# Mutations in a minibinder against a MOSC domain-containing protein

An arginine on a loop, long and positively charged, is the most distinctive residue of the site examined on this target, a MOSC domain-containing protein. The site also includes a polar stretch of helix and a loop containing glycine, proline and alanine. The binder is a helical miniprotein of 64 residues.

Target sequence: MSMNTGSIVGLFATTVGGVPKPRVESIEVTTLGIRNEIIRDKKHHGGEQKAVCLLADSIIEELQSSGHPIAGGSTGENILLNVSPHLLEQGVQLEFSTVVLEITMPAPPCKTISESFIDGEFNLLSHKKYPGQTRWYARVLTEGTIHQNETVSINSIA

Starting binder sequence: QLSRLEYDSFADELQMQYLRANRGRLASPAGRAAYRRFYRQFMEARRQGASPEEAEALLASLAQ

The predicted pose of the binder on its target:
């Protein structure tokens, strides 16, 4: 088992739905999602396998460097992380101070995040089209509150 | 004085203003490399508690 650490660039949640999600100081994480967060498309989002949405900050940086009007929270992620993006893949566990998450699947993009991209090119976050350039859904192994100032340990399952 | 959350949200908006104003520069490899250097400096300054005025000054220096 190898262990890598990262930091939180931002936490985002919305009580009214939609994107961009506003920046918040903390998120209360339950097995069914972020407490008090509104998910407008419950058919394709939410539930125990999709409780939290993660993104590596370097993906934002790279898209911004190409001129895309993208920022933290604008793609609907709850946690923006300063970690190497290759460390985020199915089955990887993220250990915060109290909360433990396990990545379940890539989060497919849709038209709701189109305004974050030149010409509405939201498929730049498609794992199918651009492997690894994607948000990730996670399920919750240990509930709790994540605070902006926490570090995270990223654990690969051998 | 802004709270940390208000400061970070303000810094996000300044960064977005830079991106919108400088899309032409970002079309070149040199401009993209300059943005990546700026991004690292800007994020470090934010971690160290740069004031809103210092953040604006850093962004203005890159507009040159």

All structures and outcomes here come from computation, and none is measured in an experiment. Each candidate carries mutations in the binder and is compared with the parent, the best design up to that point.

(1) The first candidate carries p.Asp12Trp in helix 1. The starting binder has no reliable placement on the target, so its contacts are unknown. Modeling suggests that the mutation loosens binding relative to the parent. A bulky aromatic ring replaces a small acid, but the candidate's position is also uncertain, and contacts cannot explain the loss.

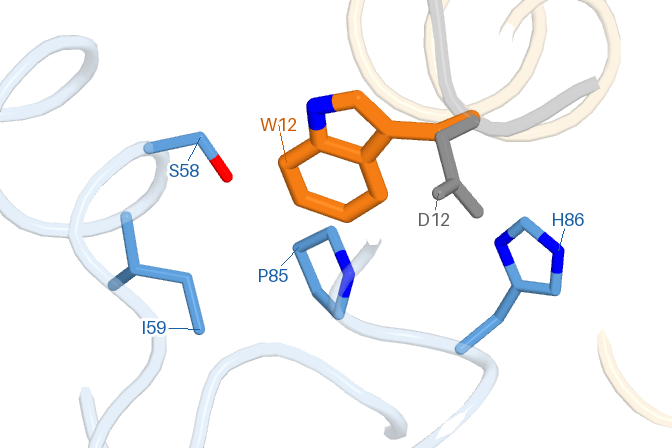
The p.Asp12Trp mutation near target Ser58, Ile59, Pro85 and His86, with the parent laid onto the candidate's pose (old side chain gray, new one orange, target residues blue). Throughout, dashed lines are the polar contacts of just the one model drawn; some don't hold up in repeat predictions, and the text doesn't count them.

(2) The pair p.Tyr35Gln + p.Arg36Tyr alters neighbors in helix 2 that have no assignable partners. Relative to the parent, it seems to disfavor complex formation in the model. The aromatic ring shifts by one position and a positive charge disappears, without yielding a dependable pose.

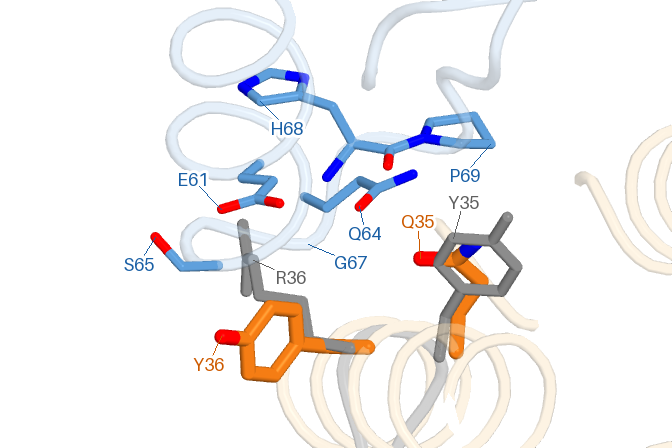
The p.Tyr35Gln + p.Arg36Tyr pair with target Glu61, Gln64, Ser65 and Gly67 to Pro69, the parent overlaid on the candidate's pose.

(3) The mutations p.Asp12Ser + p.Arg36Lys affect helices 1 and 2, again where the parent's contacts are unknown. With them, the candidate likely ranks below the parent in predicted binding. Its placement stays unresolved, and removing the acid cannot be separated from exchanging the basic side chain.

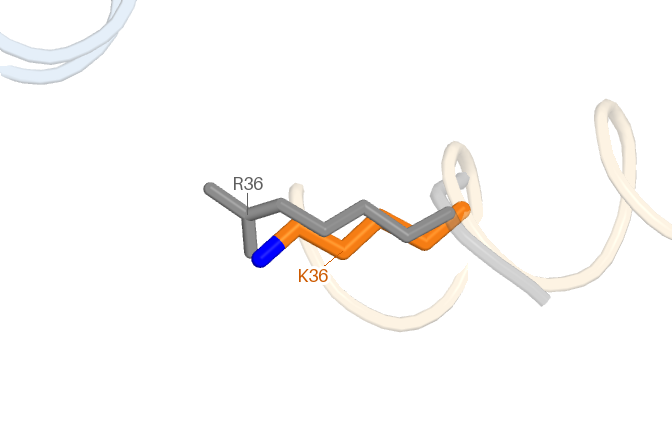
The p.Arg36Lys mutation, with the parent overlaid on the candidate's pose and no target residue near enough to draw.

(4) The set p.Arg4Phe + p.Leu26Met + p.Tyr35His + p.Arg36Ala also replaces residues without established partners. Relative to the parent, it is predicted to make a poorer binder. Two positive charges are removed, but no trustworthy complex emerges to show which mutation matters.

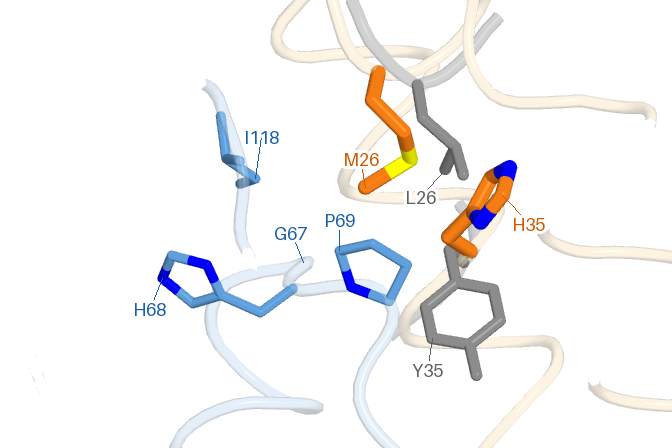
The p.Leu26Met + p.Tyr35His mutations with target Gly67, His68, Pro69 and Ile118, the parent overlaid on the candidate's pose.

(5) The mutation p.Gln15Asn shortens a helix 1 side chain whose contacts are undefined. For the binder in complex with the target, the change is computed to be roughly affinity-neutral. The amide group remains, as does the uncertainty over the pose. The starting design is still the parent.

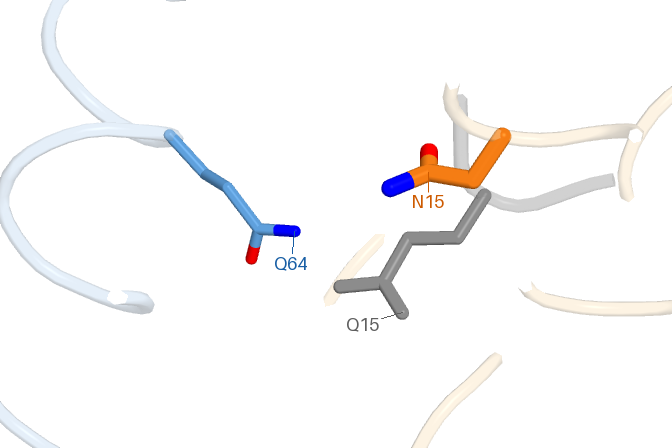
The p.Gln15Asn mutation with target Gln64.

(6) The mutation p.Leu5Val trims a hydrophobic residue early in helix 1, likewise without known contacts. According to the prediction, it makes the binder better at holding the target, and the candidate becomes the parent. A credible pose now appears, with binder Val5 resting against target Arg23, Val24, Glu25 and Gln148. The compact, branched side chain may fit this loop surface more closely than leucine.

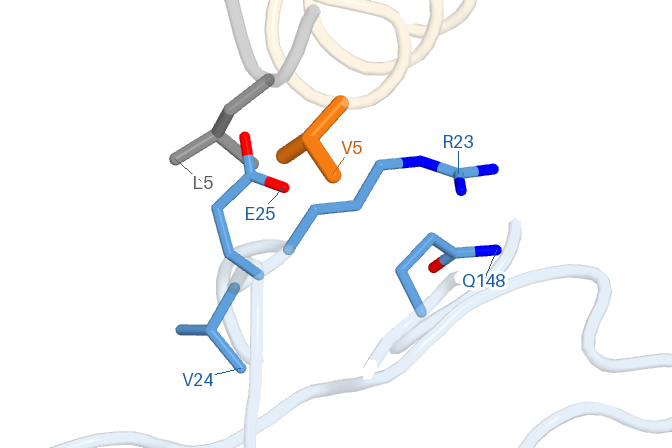
The p.Leu5Val mutation with target Arg23, Val24, Glu25 and Gln148.

(7) The mutation p.Tyr35Asn replaces a helix 2 tyrosine that hydrogen-bonds to the backbone of target Gln64 and lies against target Gln64, Ser65 and Gly67. The modeled complex suggests essentially unchanged binding, so the parent stays. Binder Asn35 hydrogen-bonds to the target backbone at Gln64 and Ser65, and binder Arg36 gains a salt bridge with target Glu62. These polar contacts plausibly offset the lost ring packing.

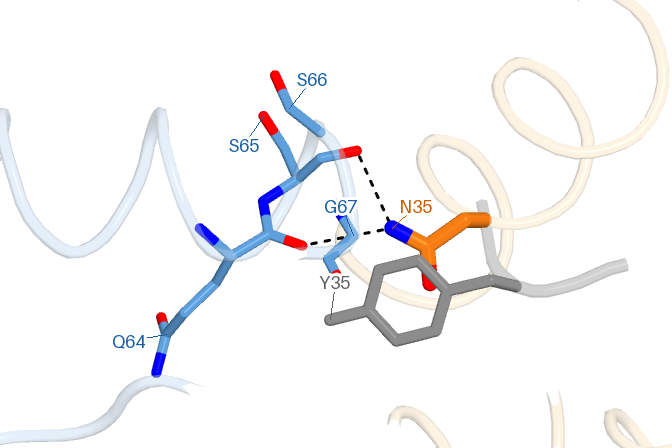
The p.Tyr35Asn mutation with target Gln64, Ser65, Ser66 and Gly67.

(8) The pair p.Leu26Glu + p.Arg36His replaces a leucine touching target Gly67 and an arginine hydrogen-bonded to the backbone of target Ser65. Relative to the parent, it seems to disfavor the predicted complex. Binder His36 keeps that bond and packs against the serine, while binder Glu26 meets target Ile118 and binder Arg4 reaches target Gln148. A carboxylate beside a hydrophobic isoleucine may be costly, although neither mutation is tested alone.

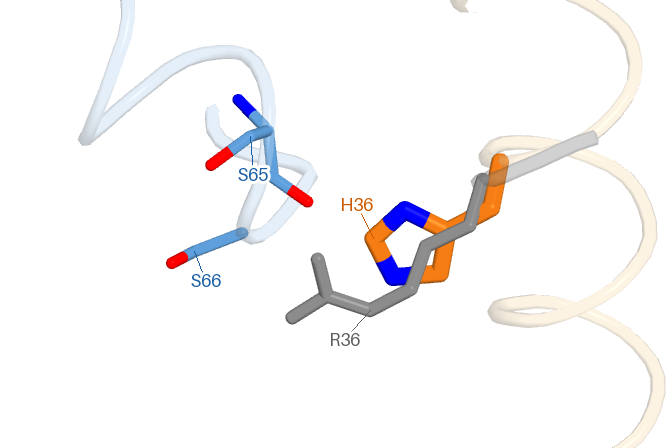
The p.Arg36His mutation with target Ser65 and Ser66.

(9) The mutation p.Ala55Leu enlarges a helix 3 residue that makes no lasting contact with the target. With it, the candidate likely ranks above the parent in predicted binding and is carried forward. Binder Leu55 also stays off the interface, so contacts do not explain the gain. Better packing or helix stability within the binder is one possibility.

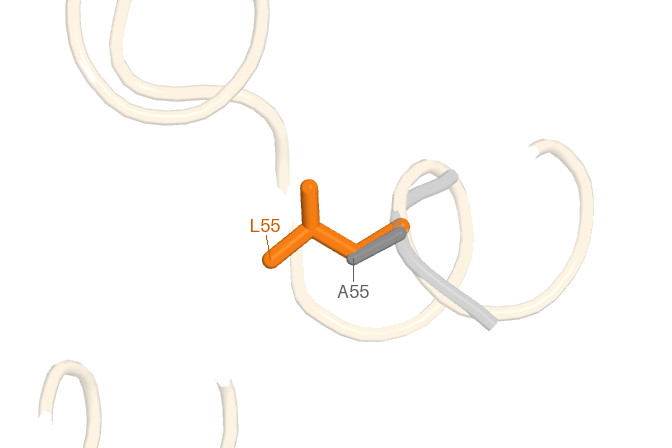
The p.Ala55Leu mutation, with no target residue near enough to draw.

(10) The set p.Ser9Asp + p.Asp12Glu + p.Arg23Phe + p.Leu26Glu spans helix 1. Binder Ser9 grazes target Arg23, while binder Asp12 forms a salt bridge with that arginine and touches target Ala71. The binder's own Arg23 has no steady partner, and its Leu26 skims target Gly67. Relative to the parent, the set is predicted to make a much poorer binder. Binder Asp9 and Glu12 both pair with target Arg23, and binder Phe23 meets target Gly67 and Ile118. However, Glu12 misses target Ala71, binder Glu26 disengages, binder Val5 leaves target Val24, and binder Tyr35 loses its backbone bond to target Gln64. Extra charge pairing apparently cannot make up for a disturbed fit.

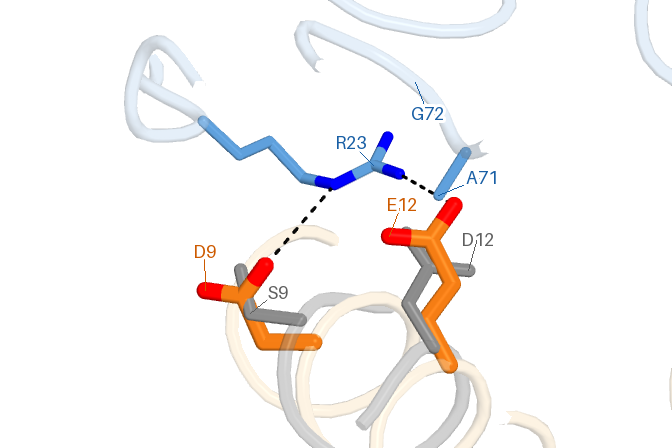
The p.Ser9Asp + p.Asp12Glu mutations with target Arg23, Ala71 and Gly72.

(11) The pair p.Asp12Leu + p.Arg23His removes the acid that engages target Arg23 and Ala71, along with the binder's unengaged arginine. For the modeled complex, this is a strongly affinity-reducing change. The binder adopts a different pose, with its Leu12 on target Thr30 and Arg35 and its His23 on target His147. Losing the salt bridge probably helps displace it, though the histidine may contribute.

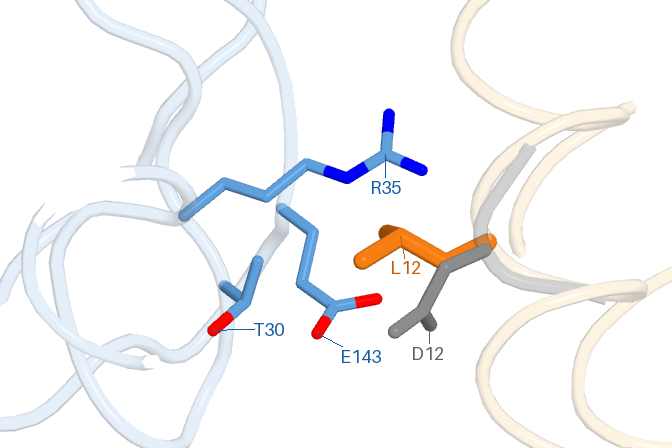
The p.Asp12Leu mutation with target Thr30, Arg35 and Glu143, the parent overlaid on the candidate's pose.

(12) The mutation p.Asp8Val replaces a helix 1 acid that lies against target Arg23 and forms a salt bridge with it. According to the prediction, the binder becomes far worse at holding the target. It can no longer be placed reliably. Valine offers neither charge nor side-chain hydrogen bonding to a guanidinium group, which suggests that this position needs an acidic, or at least polar, residue.

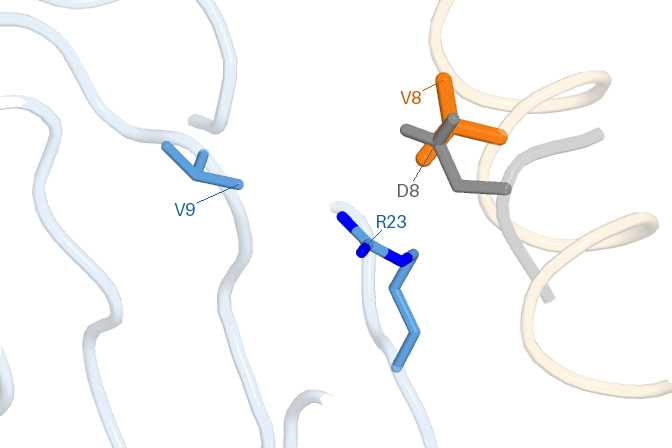
The p.Asp8Val mutation with target Val9 and Arg23.

(13) The pair p.Ser3Lys + p.Tyr35Arg changes a loop serine hydrogen-bonded to target Glu25 and the tyrosine that bonds to the backbone of target Gln64 and covers target Ser65 and Gly67. The modeled complex suggests much looser binding than the parent's. Binder Lys3 finds no steady partner, and binder Arg35 lies on target Ser66 and Gly67 without the backbone bond. Binder Ala27 gains contact with target Ile118, but binder Tyr39 loses its hydrogen bond to target Gln64. The lost hydrogen bonds may together account for the decline.

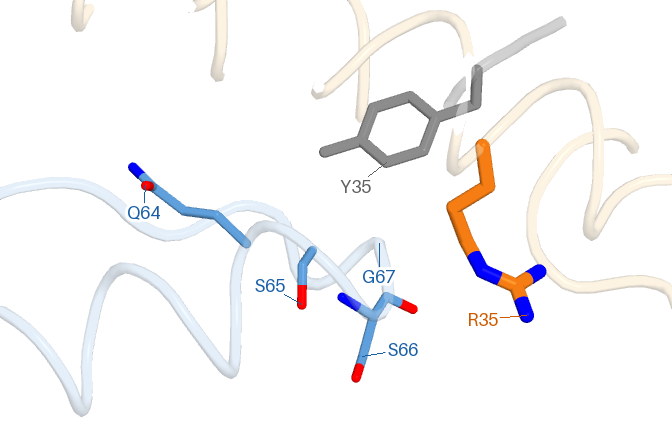
The p.Tyr35Arg mutation with target Gln64, Ser65, Ser66 and Gly67.

(14) The pair p.Ser9Ala + p.Arg36Lys alters a serine that only brushes target Arg23 and an arginine with no persistent contact in this parent. In the model it seems to favor complex formation, and the candidate becomes the parent. Binder Ala9 and Lys36 make only marginal contact with target Arg23 and Ser65, respectively. The interface offers little explanation, although alanine's preference for helices could help.

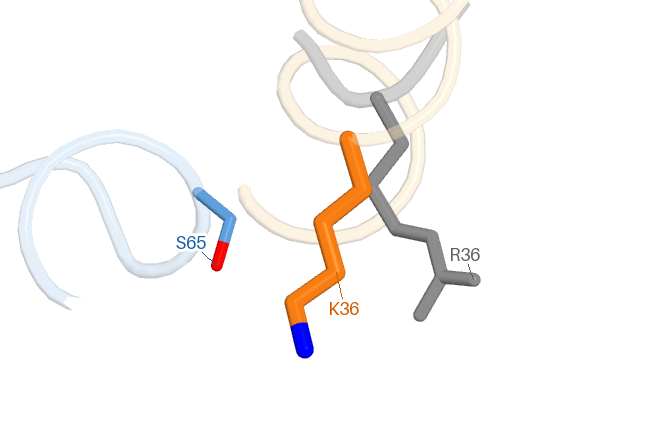
The p.Arg36Lys mutation with target Ser65.

(15) The pair p.Met16Ser + p.Tyr39Lys replaces a helix 1 methionine resting on target Pro69 and a helix 2 tyrosine lying across target Gln64 and Ser65. The tyrosine also hydrogen-bonds to target Gln64 and the backbone of target Glu61. With these mutations, the candidate likely ranks far below the parent in predicted binding. No dependable pose remains. Serine is presumably too small to cover the proline, and lysine cannot mimic a phenol ring, but either loss could dominate.

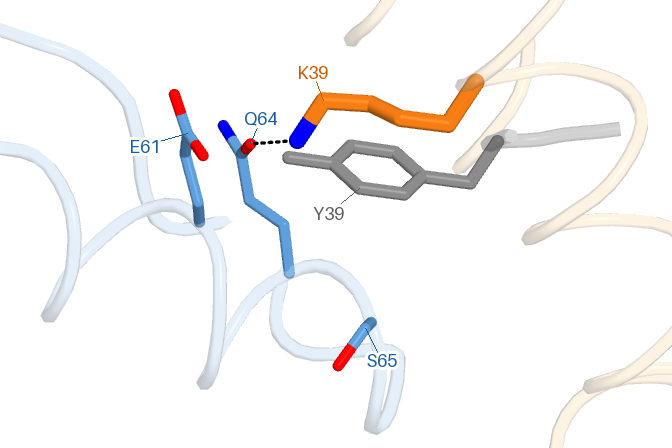
The p.Tyr39Lys mutation with target Glu61, Gln64 and Ser65.

(16) The mutation p.Leu19Glu puts a charge where a helix 1 leucine sits against target Gly67 and Pro69. Relative to the parent, it is expected to make a far poorer binder. The pose changes, with binder Glu19 touching target Pro22 and Arg23 and hydrogen-bonding to the latter's backbone. The glycine and proline surface probably cannot compensate a carboxylate for the water it would shed there.

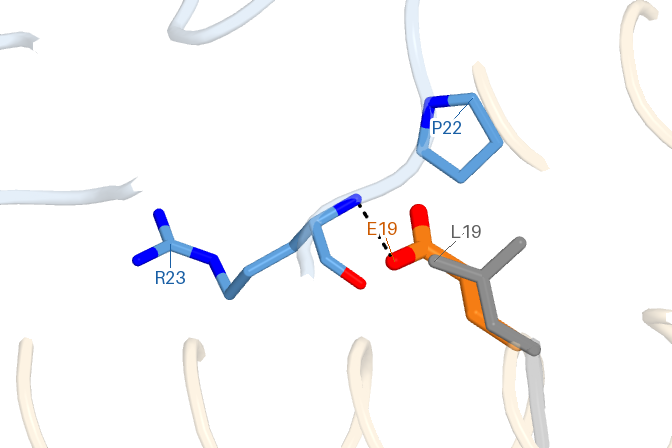
The p.Leu19Glu mutation with target Pro22 and Arg23, the parent overlaid on the candidate's pose.

(17) The pair p.Gln15Leu + p.Tyr35Asn replaces a glutamine just reaching target Gln64 and the tyrosine that engages target Gln64, Ser65 and Gly67. For the complex, this is a predicted affinity-enhancing change, and both mutations are kept. Binder Leu15 packs against target Gln64, and binder Asn35 bonds to the target backbone at Gln64 and Ser65. Binder Met16 extends onto target Ile70 and Ala71, while binder Tyr39 loses its backbone bond to target Glu61. Since p.Tyr35Asn alone is neutral in an earlier parent, the leucine is the likelier contributor, perhaps by covering the target glutamine's aliphatic stem.

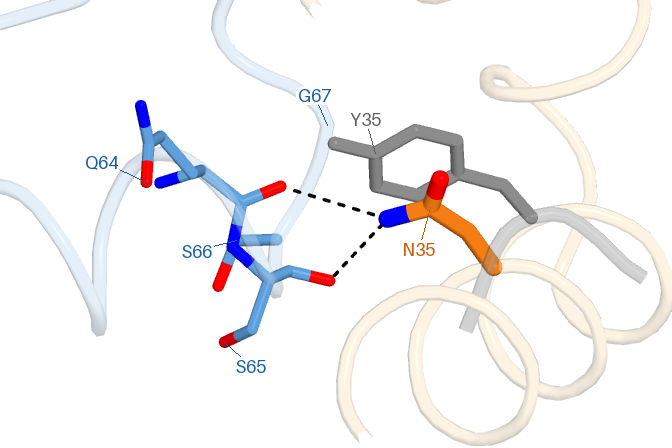
The p.Tyr35Asn mutation beside target Gln64 to Gly67.

(18) The set p.Asp8Glu + p.Ala9Thr + p.Met16Arg + p.Gln48Ala changes the acid paired with target Arg23, the alanine grazing it, the methionine on target Pro69, Ile70 and Ala71, and a helix 2 glutamine without steady contacts. According to the prediction, the binder becomes better at holding the target, and the set is retained. Binder Glu8 lies against target Arg23 without the salt bridge, and binder Arg16 keeps the methionine's partners, plausibly through its long aliphatic segment. Binder Thr9 stays marginal and Ala48 unengaged. Binder Arg4 gains hydrogen bonds to target Asn149 and the backbone of target Gln148, and binder Leu19 reaches target Gln64, while binder Ser3 and Asn35 lose their hydrogen bonds. No single mutation can be credited.

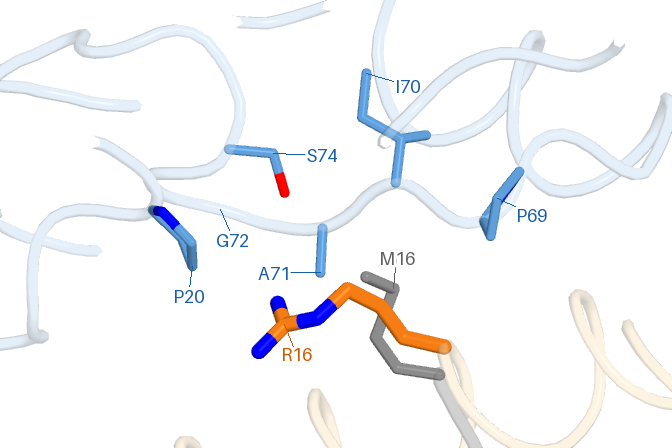
The p.Met16Arg mutation with target Pro20, Pro69 to Gly72 and Ser74.

(19) The pair p.Asp12Leu + p.Leu26Gln replaces the aspartate that bridges to target Arg23 and touches target Ala71, and the leucine lying on target Gly67 and Ile118. Modeling suggests that it greatly loosens binding relative to the parent. The candidate has no reliable pose. A nonpolar residue at a charged contact and a polar one at a nonpolar contact are both plausible causes.

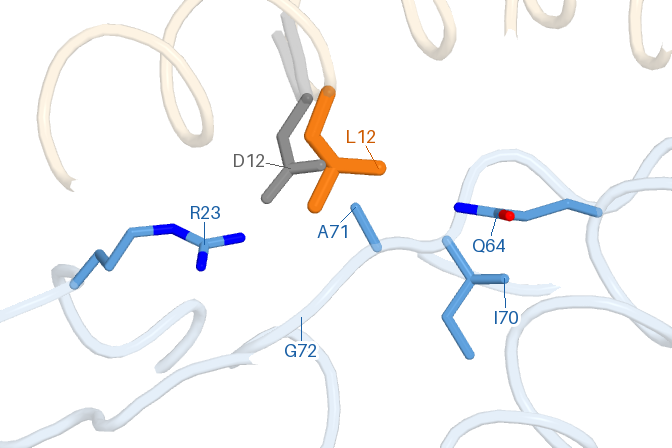
The p.Asp12Leu mutation with target Arg23, Gln64, Ile70, Ala71 and Gly72, the candidate laid onto the parent's pose.

Candidate 18 is the best design overall, with a confidently modeled interface and far better predicted binding than the start. It carries p.Leu5Val + p.Asp8Glu + p.Ser9Thr + p.Gln15Leu + p.Met16Arg + p.Tyr35Asn + p.Arg36Lys + p.Gln48Ala + p.Ala55Leu.

Final binder sequence: QLSRVEYETFADELLRQYLRANRGRLASPAGRAANKRFYRQFMEARRAGASPEELEALLASLAQ

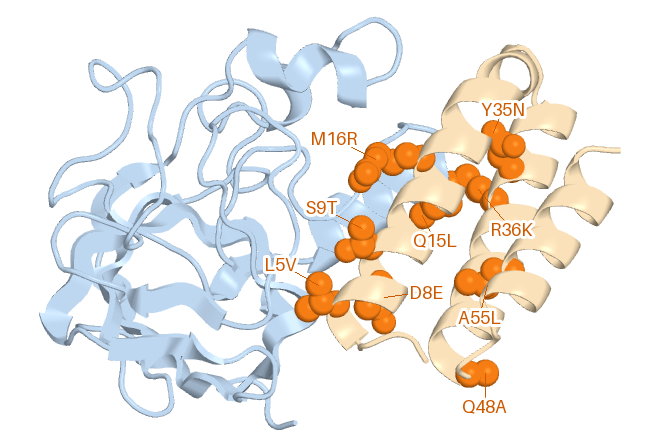
The whole final complex, with the target pale blue, the binder pale orange and side chains that differ from the start as orange spheres.

The predictions favor a binder that lays one face of helix 1 across the target's loops. Around target Arg23, they favor a compact valine at binder position 5, an acid at position 8, where glutamate serves even without a salt bridge, and aspartate at position 12. Every candidate that replaces this aspartate ranks lower, although most carry other mutations too. Binder Arg4 adds hydrogen bonds to target Gln148, Asn149 and the backbone of target Ile8.

Along target Gln64 to Ala71 and at target Ile118, the models favor hydrocarbon packing, supplied by leucines at binder positions 15, 19 and 26 and a long side chain at 16, with binder Arg20 also resting on target Pro69. From helix 2, binder Tyr39 packs against and hydrogen-bonds to target Gln64, and binder Arg47 pairs with target Glu61. Binder position 35 accepts tyrosine or asparagine. Binder Arg46 remains near the like charge of target Arg23, with an untested effect.

The clearest things to avoid in the binder are a hydrophobic replacement for the acid at 8 or 12 and a negative charge at 19. Polar residues at 26, and serine at 16 together with lysine at 39, are also disfavored, on the weaker evidence of combined mutations. The predictions favor keeping the charged and nonpolar contacts in register over simply adding salt bridges.